# Nanobody design review: a PqqD family protein from Collinsella

The target is a PqqD family protein from Collinsella.

Target sequence: MELFDDRVVLFESDEGGEYLLVTCEPSGMGGLVVRQTSEGPLTQWCYEESTHVVETFVAHEGLVALEHFYGVRTSNQVARMLSISFADYDCAQRVRSLLRELDAKFDVIEKPIDRTGNDGICGAA

Starting nanobody, numbered sequentially along the chain: QLQLVESGGGLVQAGGSMRLSCAASRNVIDFAIGWHRQAPGKQRELVAKIRGERTVYADSVKGRFTISRDNTKNTVYLQMNSLKVEDTAVYYCAAGSMDVYRLYWGQGTQVTVSS

Computed backbone of the complex, before any changes:
Amino acid sequence: MELFDDRVVLFESDEGGEYLLVTCEPSGMGGLVVRQTSEGPLTQWCYEESTHVVETFVAHEGLVALEHFYGVRTSNQVARMLSISFADYDCAQRVRSLLRELDAKFDVIEKPIDRTGNDGICGAA
Amino acid sequence: QLQLVESGGGLVQAGGSMRLSCAASRNVIDFAIGWHRQAPGKQRELVAKIRGERTVYADSVKGRFTISRDNTKNTVYLQMNSLKVEDTAVYYCAAGSMDVYRLYWGQGTQVTVSS
């Protein structure tokens, strides 16, 4: 992690012909964004597109809850703890599960937008 | 780990109907589940897929095939009507989810449509 680089890689894989990248960075609203980007045959199966992005937007209150949970004081430190805790293929889903346990608000946005919403078949919400 | 077991294949006359079943060993409500088929000497092709409320069909089967699921039985069905000789193939159930980051396949069931 470089000075002034706010983005932390939580998990990355390029195995089996499928690419997955999960990053965490500060939002412009004092919270966090966890961004999952995937590309490959599983992505095509799940979303009917070769590349898919799922973003989890954590409000400021959620960031504070995570800081308290981990005993840290910055969003970068939170991101590093998340990478240590959840570095696996289901990283983004595990972050959302932790947020639910802490009663922290978050929003999930898929690109393109998936109108099936709460049914989150391939890991969205 | 997920196991998929297909059933319902066999021999049927052209114009007839057949229903395939794919039983999953666990709850698959969050999976994209569907069917591929492969005729001898041809590439495997998508037939139908269901993800939440969204269904997707190959053009060659639209209007003739219907995919559905029964979440209480962890089972997905493919109803095949107005069968053609060209529908003859091994039909494979497939299920995948980004949360488990894996695509699972069944062993396949033969469907043979005779003229």
């Amino acid at each position: 992690m470089e000075l002034f680089d706010d983005r932390v890689v939580l998990f990355e894989s390029d195995e089996g012909g499928e690419y997955l990248l999960v990053t965490c960075e500060p939002s412009g609203m004092g919270g966090l964004v966890v961004r999952q980007t995937s590309e490959g045959p599983l992505t095509q199966w799940c979303y009917e597109e070769s590349t898919h992005v799922v973003e989890t937007f954590v409000a400021h209150e959620g960031l504070v809850a995570l800081e308290h949970f981990y005993g840290v004081r910055t969003s970068n430190q939170v991101a590093r703890m998340l990478s240590i805790s959840f570095a696996d293929y289901d990283c983004a889903q595990r972050v959302r599960s932790l947020l639910r346990e802490l009663d922290a608000k978050f929003d999930v946005i898929e690109k393109p937008i998936d109108r099936t919403g709460n049914d989150g078949i391939c890991g969205a919400a | 780990q997920l196991q998929l077991v297909e059933s319902g294949g066999g021999l049927v006359q052209a114009g007839g109907s057949m229903r395939l079943s794919c039983a999953a060993s666990r709850n698959v409500i969050d999976f994209a589940i569907g069917w591929h088929r492969q005729a001898p000497g041809k590439q495997r092709e998508l037939v139908a897929k269901i993800r939440g409320e969204r269904t997707v069909y190959a053009d060659s089967v639209k209007g003739r095939f219907t995919i559905s699921r029964d979440n209480t039985k962890n089972t997905v069905y493919l109803q095949m009507n107005s069968l053609k000789v060209e529908d003859t193939a091994v039909y494979y159930c497939a299920a995948g989810s980004m949360d488990v980051y894996r695509l699972y396949w069944g062993q396949g069931t033969q469907v043979t449509v005779s003229s």

Every structure and outcome here reflects how a predictive model sees the interface, and none comes from an experiment.

## D30E, F31Q, Y101P and L103E

The first design combines D30E, F31Q, Y101P and L103E, and computed binding goes down, leaving the starting nanobody as the incumbent. In its CDR3, Y101 hydrogen-bonds to the backbone of target E18 and lies against target E18, L20, L42 and Y89, while L103 rests on target W45. D30 and F31, in CDR1, make no lasting contact. The variant cannot be placed with confidence. Proline would remove a broad aromatic surface and constrain the loop, but any of the swaps could contribute.

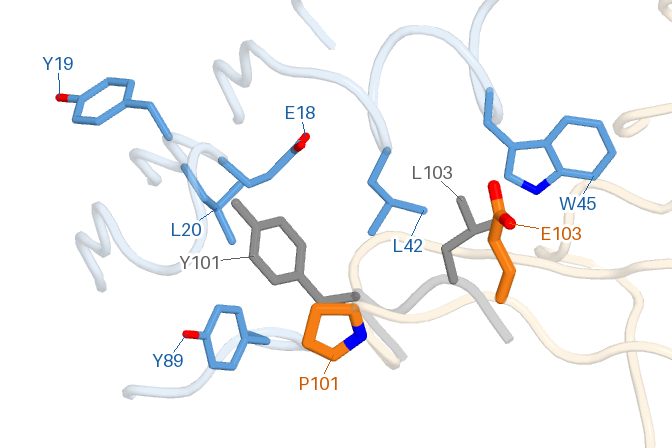
Y101P and L103E near target E18, L20, L42, W45 and Y89, with old side chains in gray, new ones in orange and target residues in blue. Throughout, dashed lines are the polar contacts of just the one model drawn; the description keeps to bonds found in a majority of the models.

## I33L, G34Y, R51Q and R54K

With I33L, G34Y, R51Q and R54K, the modelled interaction gets weaker, and the incumbent stays. Binder I33 and G34 only graze target W45. In CDR2, R51 hydrogen-bonds to the backbone of target C46 and touches target I121 and C122, while R54 forms a salt bridge with target E48. No reliable pose emerges, so added bulk in CDR1 and altered polar contacts in CDR2 both remain possible causes.

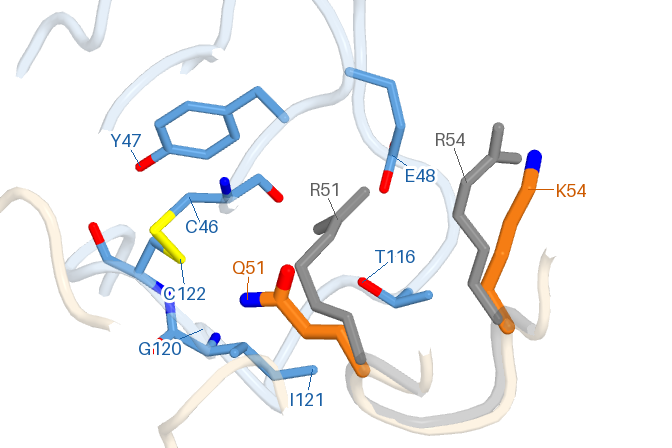
R51Q and R54K, overlaid on the earlier design's pose, near target C46, E48, I121 and C122.

## D99E

The single swap D99E leaves computed binding about level and is not adopted. This CDR3 residue sits against target Q93 as either aspartate or glutamate. The charge is unchanged, and the extra methylene finds no new partner in this setting.

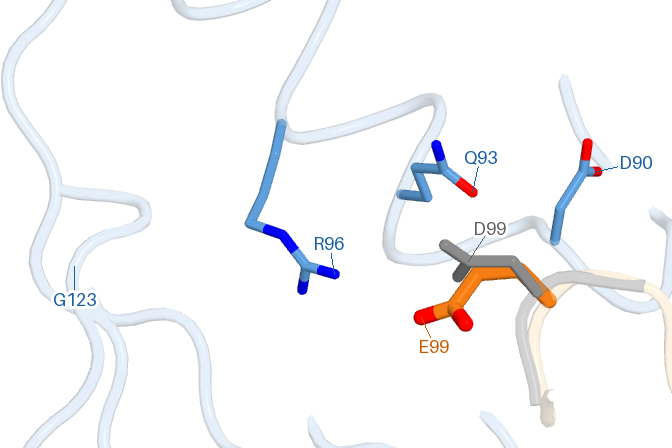
D99E with target D90, Q93 and R96.

## G34W

Computed binding goes down with G34W, so glycine stays. It sits in CDR1 at the very edge of target W45, and the tryptophan variant has no dependable placement. Tyrosine here was also part of a weaker design, which suggests too little room for an aromatic ring.

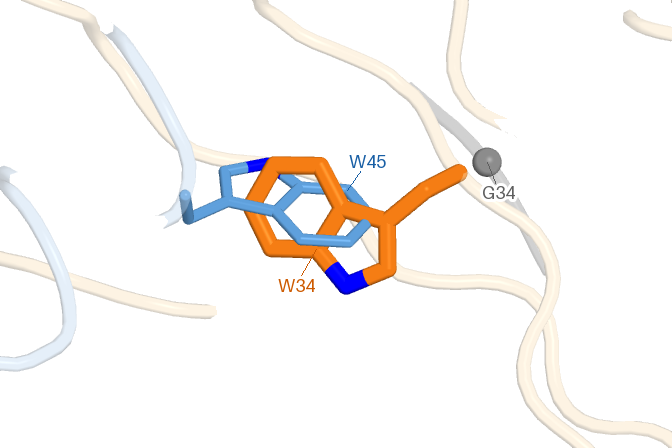
G34W beside target W45, with the variant laid onto the earlier design's pose.

## A32E, R54Y, A95I and G96W

A design carrying A32E, R54Y, A95I and G96W weakens the modelled interaction and is set aside. In the incumbent, A32 touches target W45 and hydrogen-bonds to it through the binder backbone, and R54 pairs with target E48. In CDR3, A95 brushes target W45, and G96 brushes target L42, W45 and C46. The variant's pose is uncertain. Crowding around this target helix and loss of the salt bridge are both plausible explanations.

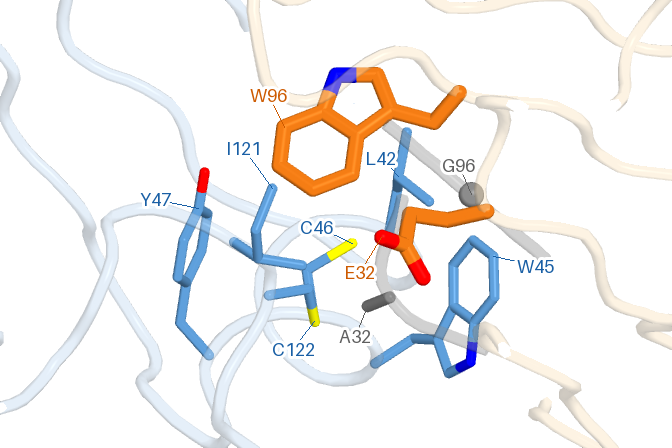
G96W and A32E near target L42, W45, C46 and Y47.

## F31K

F31K on its own lowers computed binding and is dropped. Binder F31 has no steady partner on the target, yet the lysine variant cannot be confidently positioned. The contacts do not explain this result.

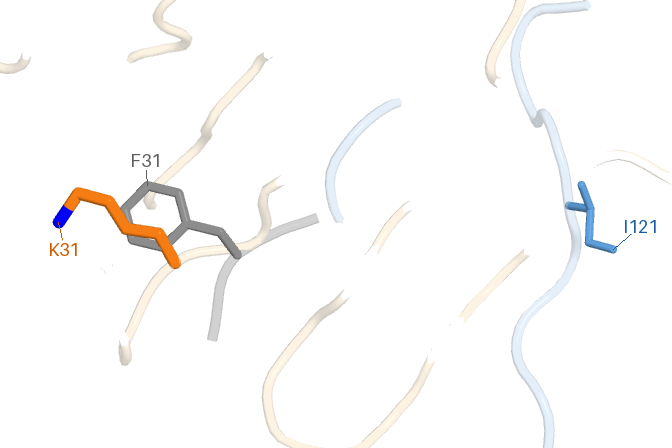
F31K with target I121.

## D30S and F31I

When D30S accompanies F31I, the modelled interaction gets weaker, and neither is kept. Neither original residue holds a lasting target contact, and the variant lacks a trustworthy pose. Designs with glutamine, lysine and isoleucine at binder position 31 all fall behind, so phenylalanine may help shape CDR1, although only the lysine swap is tested alone.

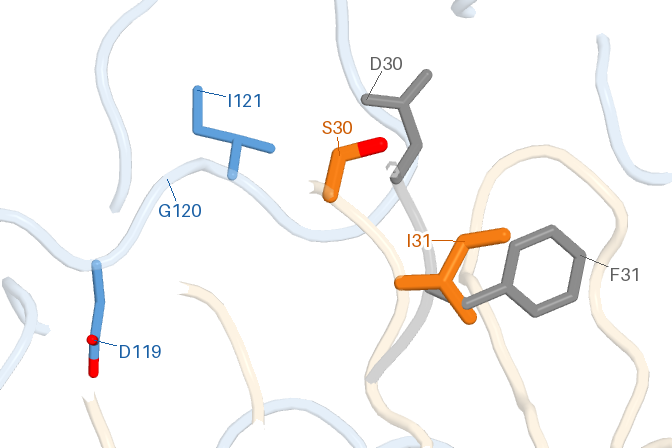
D30S and F31I near target D119, G120 and I121.

## L103K

With L103K, computed binding goes up, and this design becomes the incumbent. Both side chains lie against target W45, but the binder's pose shifts. Lysine can lay its methylenes along an indole ring while its charge stays exposed, and a positive charge may suit this acidic target. That would fit the earlier decline of the design containing L103E, though the unchanged contact does not establish a cause.

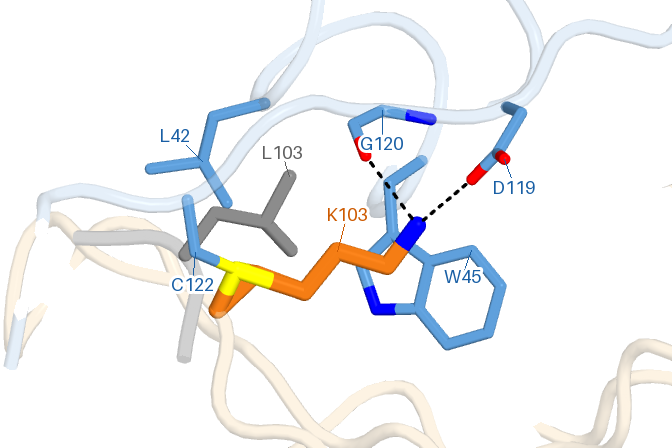
L103K with target L42, W45 and D119.

## A95Y

Adding A95Y weakens the modelled interaction, so the incumbent keeps alanine. Tyrosine still only skims target W45, and the pose moves. Binder D99 gains a salt bridge with target R96, and binder R54 escapes a close approach to the like-charged target R115, but binder A32 loses its backbone hydrogen bond to target W45. The larger ring appears to displace the binder without adding useful packing.

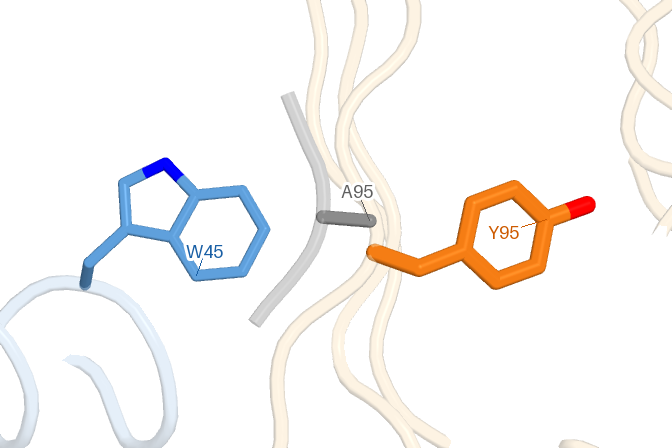
A95Y beside target W45.

## R54I

R54I sends computed binding sharply down and is not retained. In the incumbent, R54 forms a salt bridge with target E48 while sitting close to target R115. Isoleucine would remove both the attraction and the repulsion, and the variant has no convincing pose. The arginine's polar contact is probably worth much more than its positive neighbour costs.

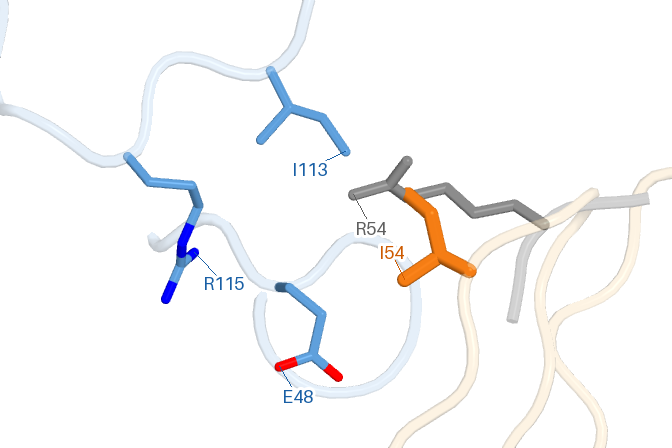
R54I with target E48, I113 and R115.

## A32M

The modelled interaction gets stronger with A32M, which joins L103K in the incumbent. This CDR1 position gives up its backbone hydrogen bond to target W45 but now rests on both W45 and C46. Elsewhere, binder M98 gains contact with target S38 and a backbone hydrogen bond to target Y47, and binder R54 is no longer close to target R115. A flexible, nonpolar side chain may fill the space beside the helix better and help the neighbouring loops settle.

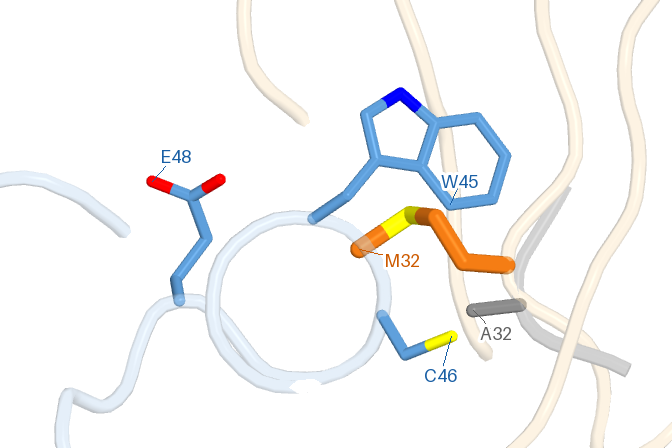
A32M near target W45, C46 and E48.

## R51Y, G96R, S97I and Y101W

Together, R51Y, G96R, S97I and Y101W make the modelled interaction much weaker, and all are discarded. In the incumbent, R51 now lies against target Y47 and forms a salt bridge with target E110. Binder G96 and S97 lightly touch the helix around target C46, and binder Y101 retains its hydrogen bond to the backbone of target E18. The variant cannot be reliably placed. It removes a charge pair and enlarges several CDR3 residues at once, so the cause is unresolved.

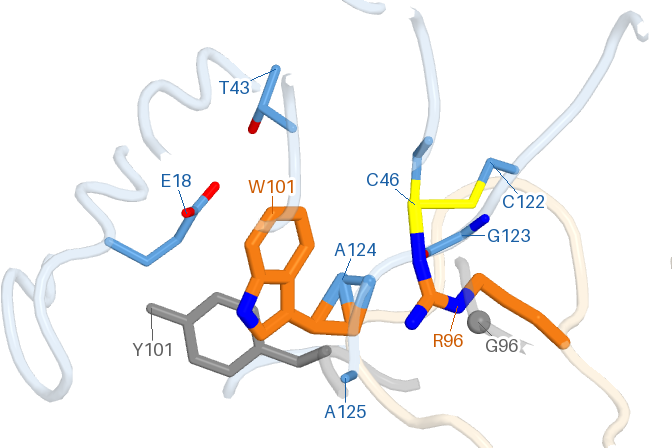
Y101W and G96R with target E18, T43 and C46.

## D99L

Computed binding drops with D99L, and the incumbent is unchanged. The pose shifts, taking this residue from target Q93 to target V54, with a backbone hydrogen bond to target R96. Binder M98 picks up target Q36, C46 and H52 but leaves S38, and binder Y101 loses its hydrogen bond to the backbone of target E18. Leucine seems to draw CDR3 into an arrangement whose new contacts do not repay the lost ones.

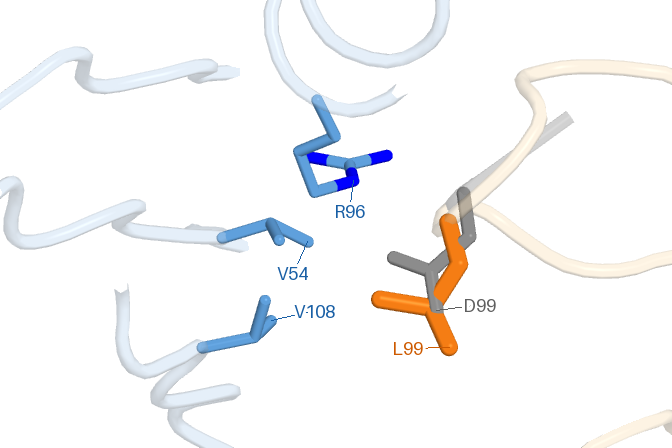
D99L near target V54, R96 and V108, with the old binder laid onto the new pose.

## R51Y

Tested alone, R51Y brings computed binding far down, so arginine stays. Tyrosine could in principle lie against target Y47, but it cannot replace the salt bridge with target E110, and no confident placement is found. This swap is enough for a large loss, which points to the importance of the charge and leaves the individual effects of G96R, S97I and Y101W unknown.

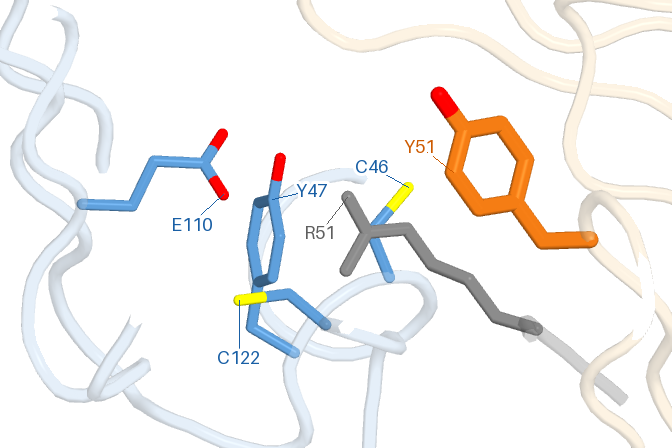
R51Y with target C46, Y47 and E110.

## I29Y and G52R

Pairing I29Y with G52R raises computed binding, and both enter the incumbent. Position 29 in CDR1 has no persistent target contact before or after. In CDR2, R52 forms salt bridges with target E110 and D114, where glycine had no partner. A second arginine facing this acidic patch is the likelier source of the gain, although the swaps are not tested separately.

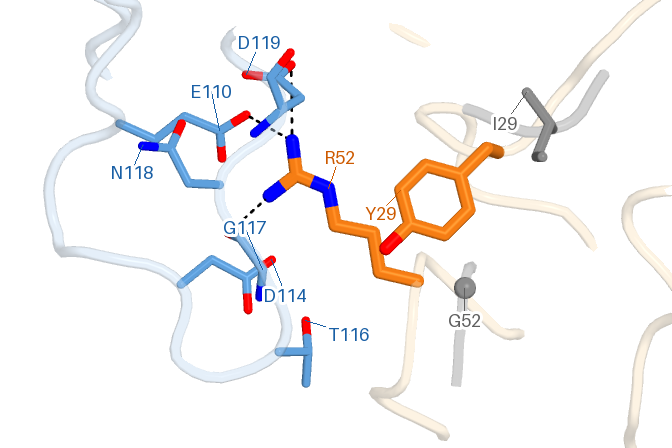
G52R and I29Y with target E110, D114 and D119.

## I33T, M98I, D99E and Y101L

The combination of I33T, M98I, D99E and Y101L strengthens the modelled interaction and becomes the incumbent. Binder I98 keeps methionine's packing against target S38, L42 and Y47 and extends it to E18, L20 and T43, while losing the backbone hydrogen bond to Y47. Binder D99, by now in a salt bridge with target R96, gives way to a glutamate that hydrogen-bonds to target Q36 and rests on D90 and Q93.

Binder L101 stays against target E18 and Y89 but lacks tyrosine's contact with target L20 and its hydrogen bonds to S13 and the E18 backbone. Binder T33 no longer grazes target W45, and binder D30 gains a hydrogen bond to target Q93. The smaller residue at 101 may let the branched I98 seat more fully. No single swap can take the credit, and D99E alone made no clear difference earlier.

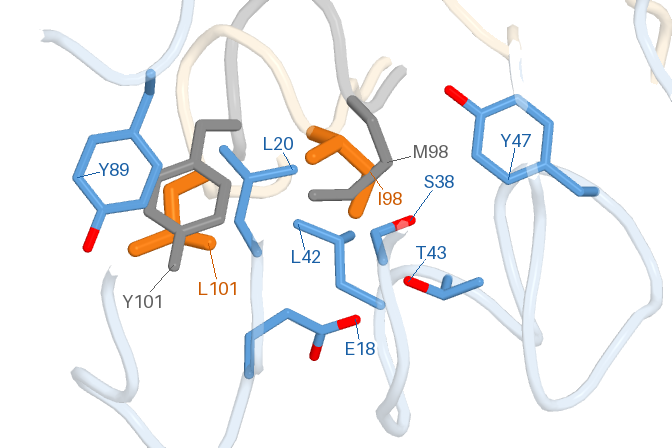
M98I and Y101L among target E18, L20, S38, L42, T43, Y47 and Y89.

## M32A, R52G, V56I and E99D

Computed binding falls steeply with M32A, R52G, V56I and E99D, and the incumbent stands. Binder A32 still touches target W45 and C46, and I56, like valine, rests on target E48. Binder G52 loses the salt bridge with target E110, while D99 trades the hydrogen bond to target Q36 for one between its backbone and that of target D90. Hydrogen bonds from binder D30 to target Q93 and from binder R54 to the target Y47 backbone also disappear. The lost polar contacts plausibly explain the decline, but their shares cannot be separated.

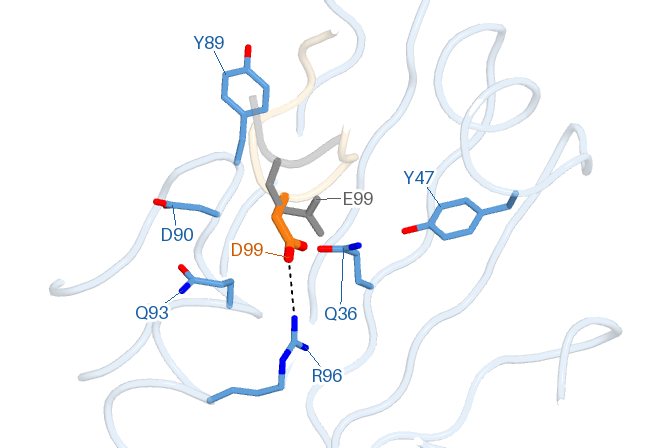
E99D with target Q36, D90, Q93 and R96.

## I98L and E99F

With I98L and E99F, the modelled interaction gets much weaker, and neither is carried forward. Binder L98 keeps target E18, S38, L42 and Y47 but no longer reaches L20 or T43. Binder F99 remains against target D90 and Q93, but its ring cannot supply the hydrogen bond to target Q36. Either altered branching at 98 or a nonpolar ring in polar surroundings at 99 could be responsible, or both.

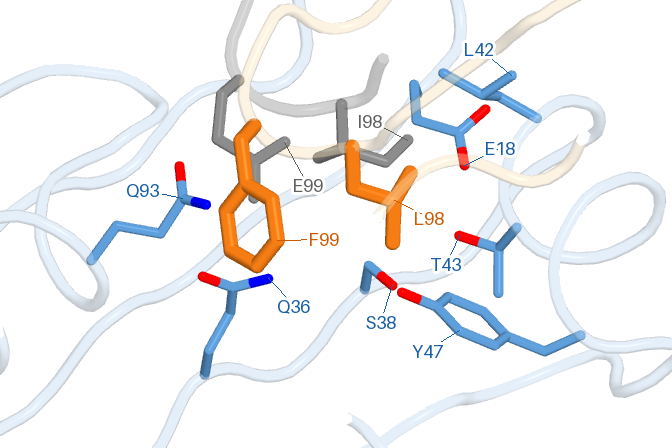
I98L and E99F near target Q36, S38, L42, T43, Y47 and Q93.

## The final design

The best design overall carries I29Y, A32M, I33T, G52R, M98I, D99E, Y101L and L103K. Its computed binding is far above that of the starting nanobody, and its interface is predicted with confidence.

Final sequence: QLQLVESGGGLVQAGGSMRLSCAASRNVYDFMTGWHRQAPGKQRELVAKIRRERTVYADSVKGRFTISRDNTKNTVYLQMNSLKVEDTAVYYCAAGSIEVLRKYWGQGTQVTVSS

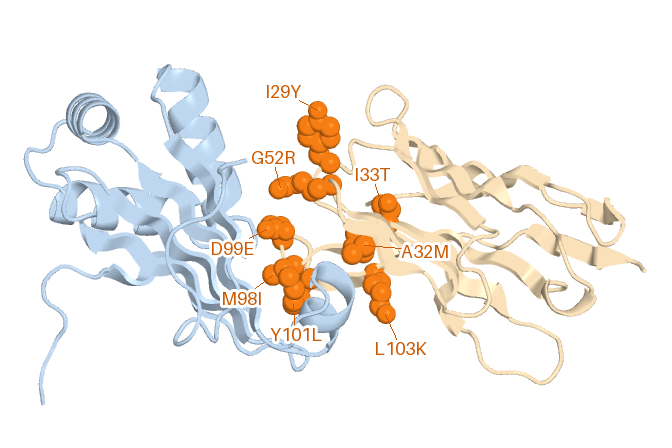
The whole final complex, with the target in pale blue, the binder in pale orange and side chains that differ from the start as orange spheres.

## What this target wants from a binder

The predictions favor close packing around target W45, supplied by binder M32, H36, A94 and K103. Methionine at 32 and lysine at 103, both long and flexible, have the clearest support because each raises computed binding as a single swap.

They also favor a positively charged CDR2. Binder K49 pairs with target E48, R51 and R52 pair with target E110, and R54 hydrogen-bonds to the backbone of target Y47. The uncharged swaps R51Y and R54I each cause a large predicted loss.

In CDR3, the favored combination is a branched, nonpolar I98 against target L20, L42, T43 and Y47, a polar E99 that reaches target Q36, and L101 against target E18 and Y89. These are best treated as a set, since their advantage appears in a single design.

The predictions argue against aromatic bulk at binder positions 34 and 95, hydrophobic side chains at 99, and replacing F31, even though it has no steady contact with the target.